# A nanobody against archaeal riboflavin kinase

The target is riboflavin kinase from Methanobacteriaceae, an enzyme that phosphorylates riboflavin to make flavin mononucleotide.

Target sequence: MKFEGKVTSGLRKAGGFIQKEVYQEQYLDKLGFKPYPGTLNIKLNKGVDINIKKKYEKRLKIIEGNNELGDVYFLMASISNDKTTTNGAILFPTKTVHKFDTLEFVSEEKLRDSMKLNDDSKVVISI

The binder is a nanobody, a single antibody variable domain. Residues are numbered sequentially along each chain, not by an antibody scheme.

Starting nanobody: EVQLVESGGGVVQPGGSLRLSCVASRITEPIGIMAWYRQTPGNQRDWLATIDSDGITSYADSVKGRFTVSRDNAKNTVYLQMNSLRPEDTALYYCRDKIYDYWGQGTLVTVSS

Predicted starting complex, target first:
């Protein structure tokens, strides 16, 4: 299923969790890649009023946290613009500050550079 | 409301084995991401193992190689096979639904000679 949105700026501290040691040890086994240490934030279009985490709750996978750091749920997904499709995952950290209409997407690559994305660039998420 | 009921606890000698069961009832959908925890008095619950809806498992280092989590979706049941048990494994064992944050009541495992 495909969801349209626009690239947006996230909060500075949201990307810091990616580099925590407890998560780093699990990435290759669970995602199949080591993510670039930053998320691409995607605000879903206003006409898309859906909670993706809840819609796909039976397909969720998990990166285990510890006593101090929360679990990170995720879905494998791809992101597309007009010319490029890149594989990655949508992350749902249990301690996120984003609304459900803002997705946090990770890939092996820095997507802003590899797909030449700026704020308000149109993208499509495929699950 | 979903109910999780653990069973299979008991007293076993060191080196022995037990199989715990966690049965989910009052559900309208298959169980999702399920996990096992244990707790000793005065301590917080320790995560042991997780199994997702596709059967992918994760284990804490303290039990890796000795414990195995599995599921039977037709029975809405998750199992914890515990082998090579040690006195340190003595605890109250809980199952948890990690999507909806339901917990069972626990089943006691005592490992002693």
């Amino acid at each position: 299923m495909k969801f349209e949105g626009k690239v947006t700026s996230g909060l500075r501290k949201a990307g810091g969790f990616i580099q925590k040691e407890v998560y780093q040890e699990q990435y290759l086994d669970k995602l199949g890649f080591k993510p670039y240490p930053g998320t691409l934030n995607i605000k879903l279009n206003k006409g898309v009023d859906i909670n993706i985490k809840k819609k796909y709750e039976k397909r969720l996978k998990i990166i285990e946290g510890n006593n101090e750091l929360g679990d990170v749920y995720f879905l494998m997904a791809s992101i597309s613009n007009d010319k490029t499709t890149t594989n990655g995952a949508i992350l749902f950290p249990t301690k996120t500050v984003h609304k459900f209409d803002t997705l946090e997407f990770v890939s092996e690559e820095k997507l802003r550079d590899s797909m030449k994305l700026n704020d308000d660039s149109k993208v499509v998420i495929s699950i | 409301e979903v109910q999780l009921v653990e069973s299979g606890g008991g007293v076993v000698q060191p080196g022995g084995s037990l199989r715990l069961s966690c049965v989910a009832s009052r559900i309208t959908e298959p169980i999702g991401i399920m996990a096992w925890y244990r707790q000793t008095p005065g301590n917080q619950r320790d995560w042991l193992a997780t199994i997702d809806s596709d059967g992918i498992t994760s284990y804490a280092d303290s039990v890796k190689g000795r414990f195995t989590v599995s599921r039977d979706n037709a029975k809405n049941t998750v199992y914890l096979q515990m082998n090579s048990l040690r006195p340190e494994d003595t605890a109250l064992y809980y199952c948890r639904d990690k999507i909806y944050d339901y917990w069972g009541q626990g089943t006691l495992v005592t490992v002693s000679s």

The site on the target centers on a hydrophobic patch made of L60, I62 and Y73. Around it lie the positive charges of K30, K53, K58 and K61, the negative charges of E57, E64 and D71, and the polar N67. All structures and outcomes described here are computed predictions, not measurements.

In the starting model, the binder's I33 (CDR1) and I99 (CDR3) cover the patch. Its acidic residues meet target lysines: E29 pairs with K58, while D52 and D54 in CDR2 pair with K61. Binder S58 hydrogen-bonds to target K30, and binder Y100 to target E57. Target E64 is met by the binder's W47, T50 and K98.

Each mutant is compared with the baseline, the best design up to that point. Mutated positions always belong to the binder.

## CDR2 and the hydrophobic patch

The first mutant combines D to Y at position 52 with S to Q at position 58, and it underperforms the starting design in silico. Tyrosine cannot reproduce the salt bridge from D52 to target K61, and glutamine is much longer than the serine that bonds to target K30. The mutant has no reliable modelled pose, so its new contacts are unknown.

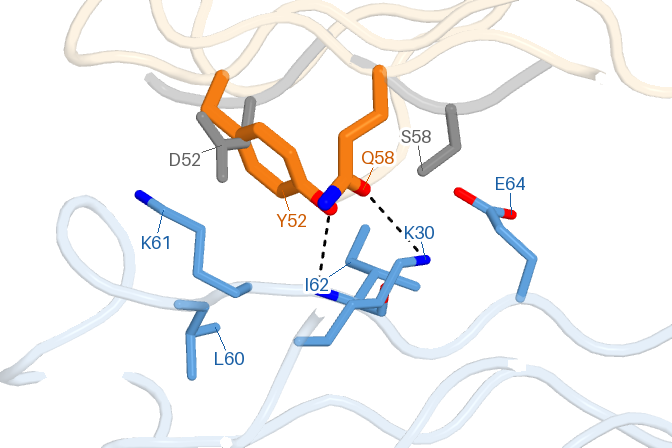
D to Y at position 52 and S to Q at position 58 near target K30, K61 and I62, with old side chains gray, new ones orange and target residues blue. The close-ups each come from a single predicted structure, whose polar contacts are dashed; a bond that most other predictions lack is treated as absent in the text.

Taken alone, S to N at position 58 is predicted to destabilize the complex. Asparagine can also accept a hydrogen bond from a lysine, yet the model finds no convincing placement for this mutant. The link to target K30 may depend on serine's small size as well as its polarity.

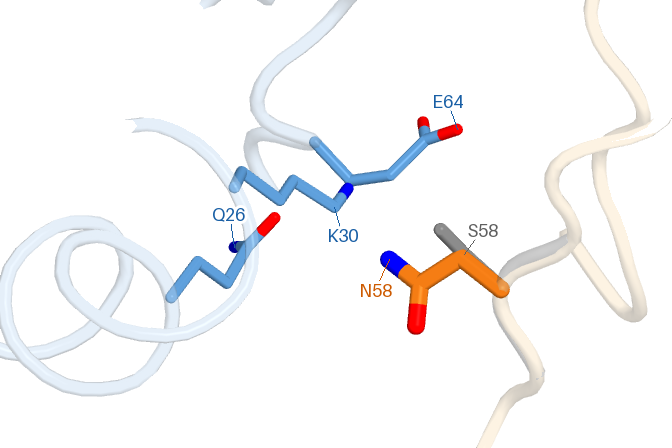
S to N at position 58, overlaid on the baseline pose near target Q26, K30 and E64.

Pairing I to A at position 33 with S to D at position 58 is computed to be unfavorable. Alanine removes most of the side chain that rests on target L60, I62 and Y73. Aspartate could in principle pair with target K30, but the pose is too uncertain to show this or to divide the blame.

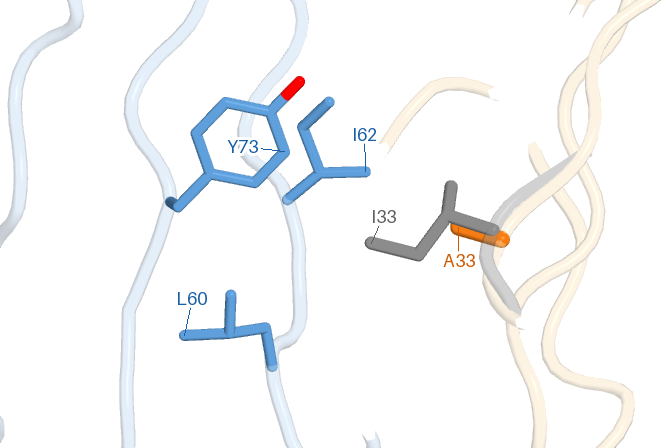
I to A at position 33, overlaid on the baseline pose beside target L60, I62 and Y73.

A mutant with S to T at position 53 and I to F at position 56 ranks lower. Neither original residue does much at the interface: S53 grazes target K58, and I56 has no lasting contact. Both replacements add bulk, but with no dependable pose, the contacts cannot explain the result.

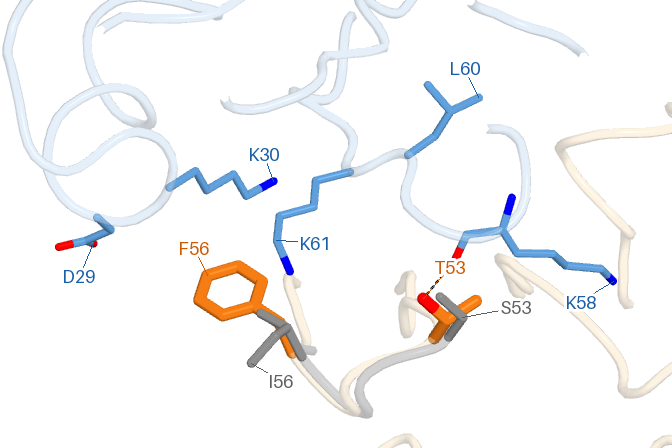
S to T at position 53 and I to F at position 56, shown with target K30, K58 and K61.

I to L at position 33 is predicted to be harmful. Leucine matches isoleucine in size and hydrophobicity but branches one carbon farther from the backbone. The new packing cannot be modelled with confidence, though the result suggests that the fit against target L60, I62 and Y73 depends on shape.

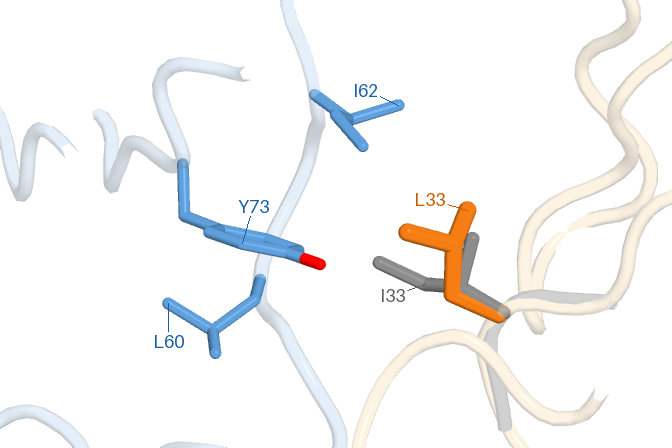
I to L at position 33, overlaid on the baseline pose against target L60, I62 and Y73.

## CDR3 and the acidic side of the site

With K to S at position 98, the design underperforms in silico. The lysine lies against target I62, forms salt bridges with E64 and D71, and hydrogen-bonds through its backbone to Y73. Serine has neither the reach nor the charge for those side-chain contacts, which probably accounts for the drop, although the mutant's pose is unresolved. The starting design is still the baseline.

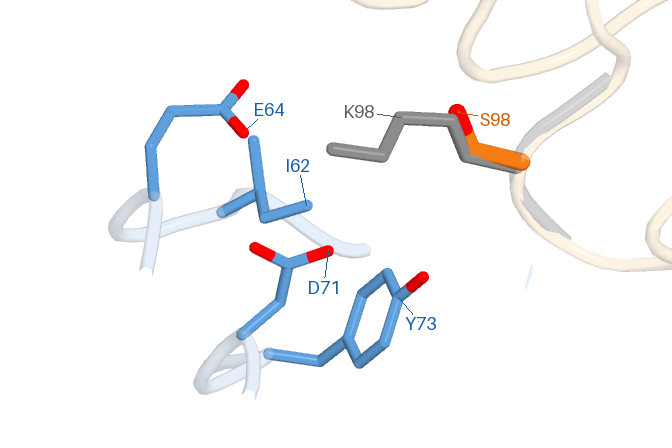
K to S at position 98, overlaid on the baseline pose near target I62, E64, D71 and Y73.

## CDR2 and the target lysines

D to E at position 52 is predicted to stabilize the complex. Aspartate forms a salt bridge with target K61 only. Glutamate keeps it, adds a salt bridge to K30, packs against K61 and I62, and hydrogen-bonds to the I62 backbone. An extra methylene group seems to carry the same charge to a spot where it has more partners. This mutant becomes the baseline.

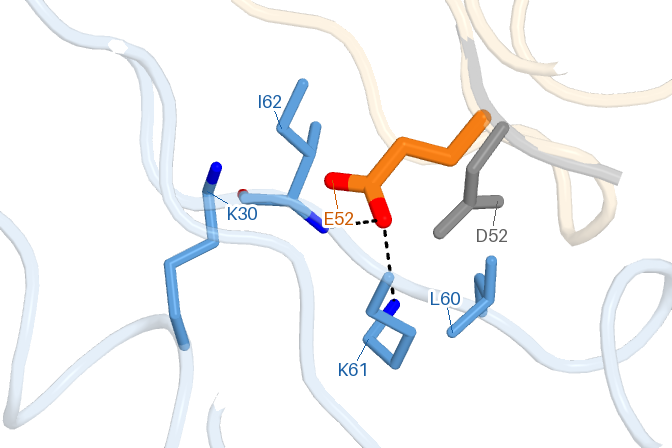
D to E at position 52 among target K30, L60, K61 and I62.

Together, S to N at position 53 and I to T at position 56 outperform that baseline in silico. S53 and I56 only brush target K58 and K61, respectively. In their place, N53 hydrogen-bonds to the K58 backbone and T56 to K61. Modest polar side chains appear to suit this lysine-rich edge better than the threonine and phenylalanine tried earlier, though neither mutation can be credited alone. Both are carried forward.

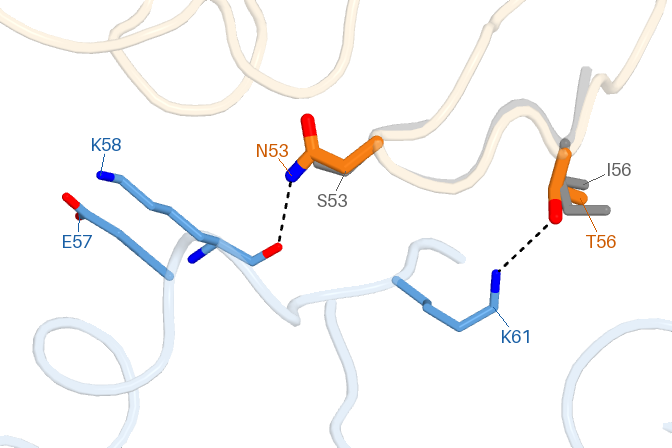
S to N at position 53 and I to T at position 56, with target E57, K58 and K61.

The combination of E to H at position 52 and T to F at position 56 ranks lower. Histidine still lies against target K61 and bonds to the I62 backbone, but the salt bridges are gone. Phenylalanine exchanges the hydrogen bond to K61 for packing against K30 and K61.

Elsewhere, binder Q44 gains a hydrogen bond and packing with target N67. The binder's I33, T50 and S58 lose their packing on Y73, packing on E64 and bond to K30, respectively. Rings laid against these lysines seem a poor substitute for charged and polar partners.

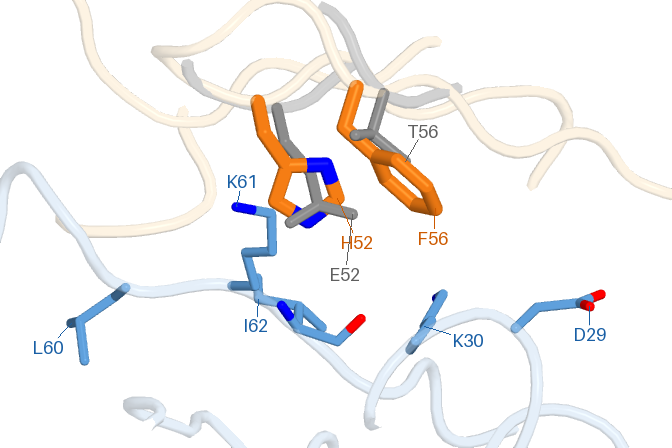
E to H at position 52 and T to F at position 56, beside target K30, K61 and I62.

## The patch and its charged rim

D to Y at position 54, made with Y to F at position 100, is predicted to destabilize the complex severely. The former removes a carboxylate paired with target K61. The latter keeps the ring that rests on target E57 but deletes its hydrogen-bonding hydroxyl. Either loss could matter, and no trustworthy pose emerges to distinguish them.

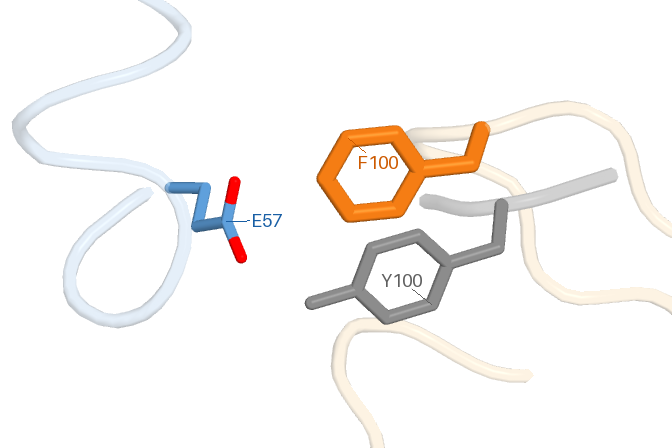
Y to F at position 100, next to target E57.

The mutant carrying I to N at position 33 and Y to P at position 100 ranks far lower. In this baseline, I33 packs against target K61, I62 and Y73. Asparagine keeps only the I62 contact and adds a hydrogen bond to the L60 backbone. Proline hardly reaches target E57, giving up the tyrosine's bond and packing. The new hydrogen bond apparently cannot repay the combined losses.

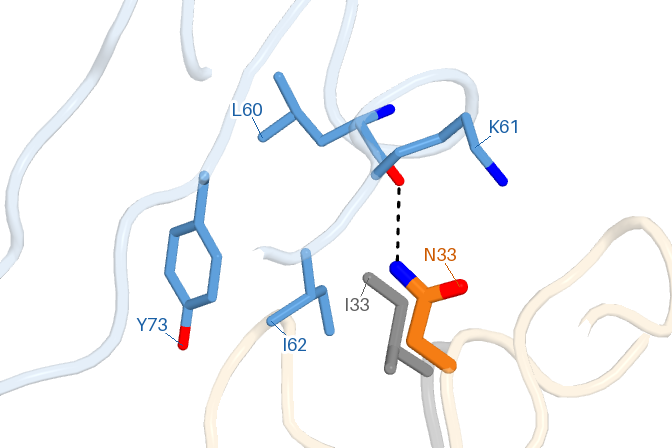
I to N at position 33, facing target L60, K61, I62 and Y73.

E to L at position 52 is computed to be strongly unfavorable. Leucine might lie against target I62, but its side chain can neither pair with K30 and K61 nor bond to the I62 backbone. The pose is uncertain, but this single mutation suggests that glutamate's carboxylate matters as well as its length.

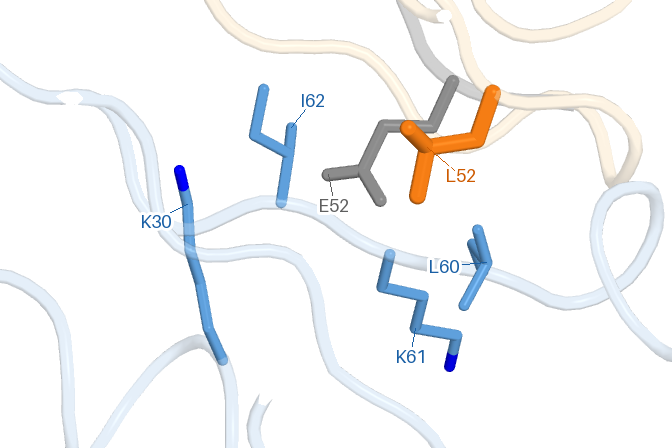
E to L at position 52, with target K30, L60, K61 and I62.

Changing N to H at position 53 and S to G at position 58 is predicted to be harmful. Histidine keeps the hydrogen bond to the backbone of target K58, adds another to the E57 backbone, and packs against K58. Glycine loses the bond to target K30 and makes no stable contact. That loss is the likelier cause, but histidine is not tested separately.

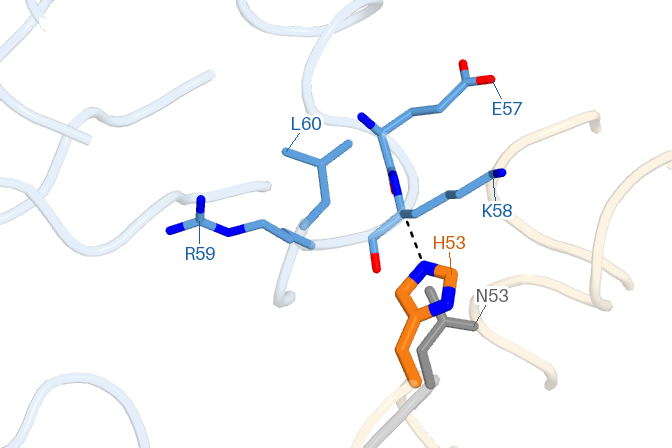
N to H at position 53, alongside target E57, K58, R59 and L60.

E to D at position 29 is predicted to be harmless, ranking about level with the baseline. The shorter acid loses its salt bridge to target K58 and sits near the like charge of E57, while binder I99 slips off target L60. These changes look costly but have little computed effect, so this salt bridge may contribute little. The baseline keeps E29.

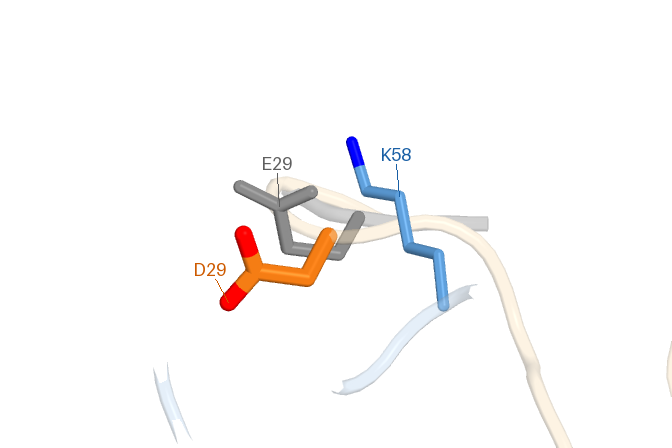
E to D at position 29, near target K58.

K to M at position 98 underperforms by a wide margin in silico. Methionine offers a long, flexible chain like the one that lies on target I62, but no charge for E64 and D71. The model cannot settle on a pose. Together with the serine mutant, the result suggests that this position needs a positive charge and that length alone is not enough.

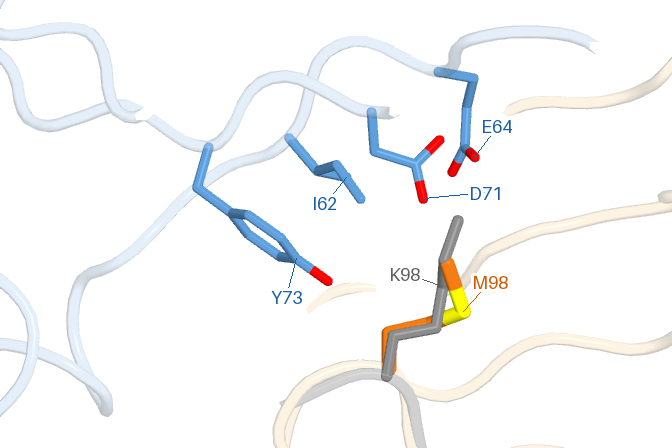
K to M at position 98, overlaid on the baseline pose with target I62, E64, D71 and Y73.

## The CDR2 residues facing target K30

S to Y at position 58 is computed to be unfavorable. The ring packs against target K30 in place of serine's hydrogen bond, and binder E52 loses its salt bridge to that lysine. Binder T50 also stops packing on target E64, and binder E29 leaves target K58 for the vicinity of E57. A bulky residue here seems to disturb its neighbors.

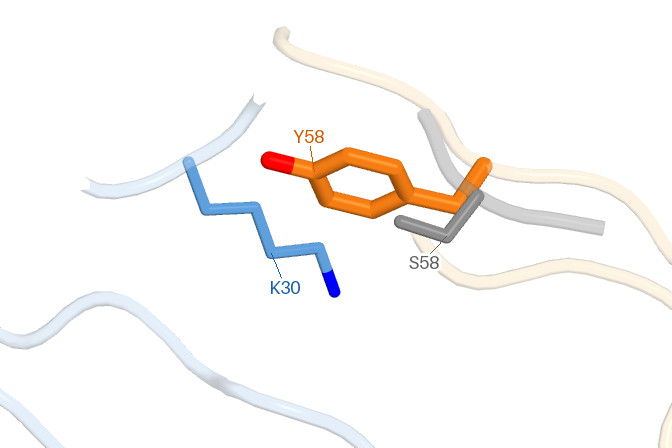
S to Y at position 58, against target K30.

When E to D at position 52 accompanies S to H at position 58, the design ranks far lower. Position 52 returns to the shorter acid, which did not reach target K30 in the starting model, and position 58 loses the serine that bonds to it. That lysine may be left without a partner, although no credible pose is available to confirm it.

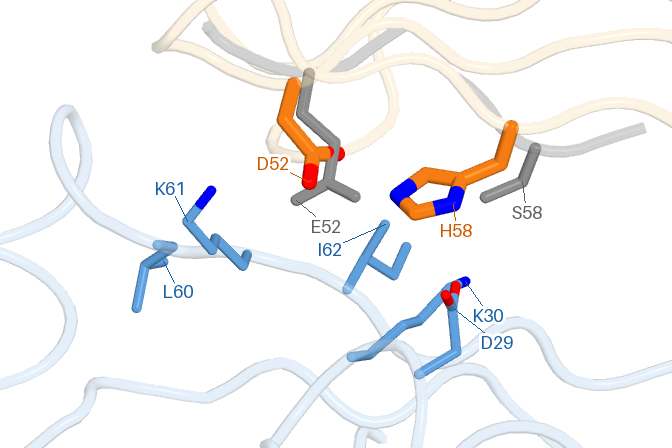
E to D at position 52 and S to H at position 58, near target K30, K61 and I62.

## CDR1 and CDR3 beside the patch

P to G at position 30, together with I to L at position 99, is predicted to stabilize the complex. Proline only skims target K58, whereas glycine bonds to it through the backbone. Leucine preserves isoleucine's packing against target E57, L60 and Y73 and adds a backbone hydrogen bond to Y73.

Nearby, binder E29 trades its salt bridge with target K58 for a backbone hydrogen bond, and binder N53 now packs against K58. Glycine's flexibility may let CDR1 settle closer, but the gain belongs to the pair of mutations. Both enter the baseline.

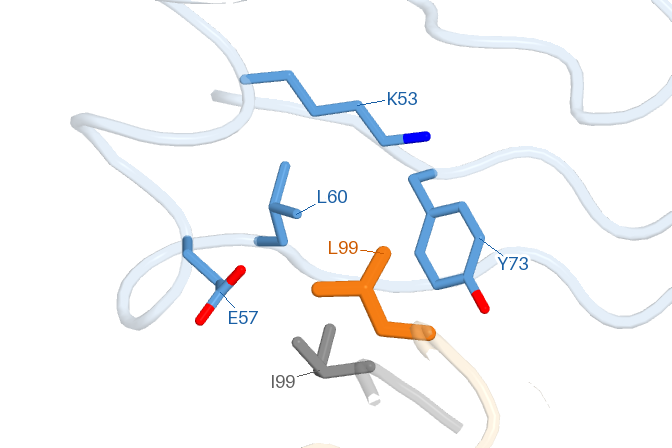
I to L at position 99, with target K53, E57, L60 and Y73.

K to R at position 98 is predicted to be very harmful. Arginine retains the salt bridges to target E64 and D71 and the backbone bond to Y73, but loses the packing on I62. The binder's W47 and T50 no longer pack against E64, and its S58 switches from target K30 to E64. The broad guanidinium group probably rearranges this corner, so the fit appears to require lysine's slim shape along with its charge.

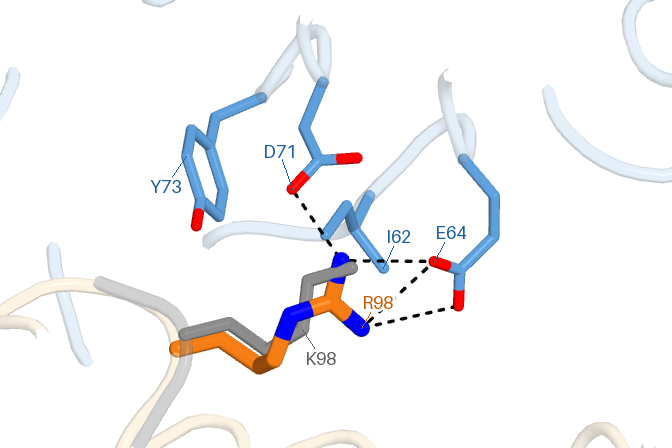
K to R at position 98, among target I62, E64, D71 and Y73.

## The whole interface

The best design carries P to G at position 30, D to E at position 52, S to N at position 53, I to T at position 56 and I to L at position 99. It far outperforms the starting nanobody in silico, and its interface is modelled with confidence.

Final nanobody: EVQLVESGGGVVQPGGSLRLSCVASRITEGIGIMAWYRQTPGNQRDWLATIENDGTTSYADSVKGRFTVSRDNAKNTVYLQMNSLRPEDTALYYCRDKLYDYWGQGTLVTVSS

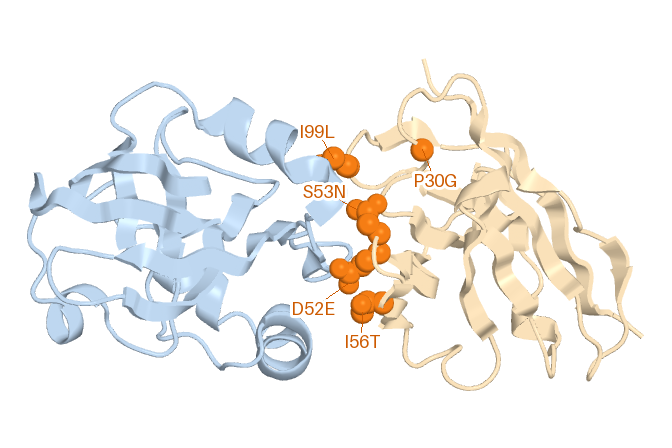
The final complex, with the target pale blue, the binder pale orange and the side chains that differ from the start as orange spheres.

## What this target wants from a binder

The predictions favor well-fitted aliphatic residues over the target's L60, I62 and Y73, with isoleucine at binder position 33 and leucine at 99. At position 98 they favor lysine, whose chain lies on target I62 while its charge reaches E64 and D71. Binder W47 and T50 complete the contact with E64.

Toward target K30 and K61, the favored residues are acidic or small and polar: glutamate at binder position 52, aspartate at 54, threonine at 56 and serine at 58. Binder G30 and N53 supply hydrogen bonds to target K58, and binder Y100 meets target E57. Support for positions 30, 53, 54, 56, 99 and 100 comes only from paired mutations, while position 29 tolerates either acid.

The predictions argue against removing the charge at 52 or 98, replacing the serine at 58, or crowding the target's lysines with aromatic rings. They also caution against assuming that a similar side chain will serve: I to L at position 33 and K to R at position 98 keep the original chemistry, yet both are predicted to weaken binding.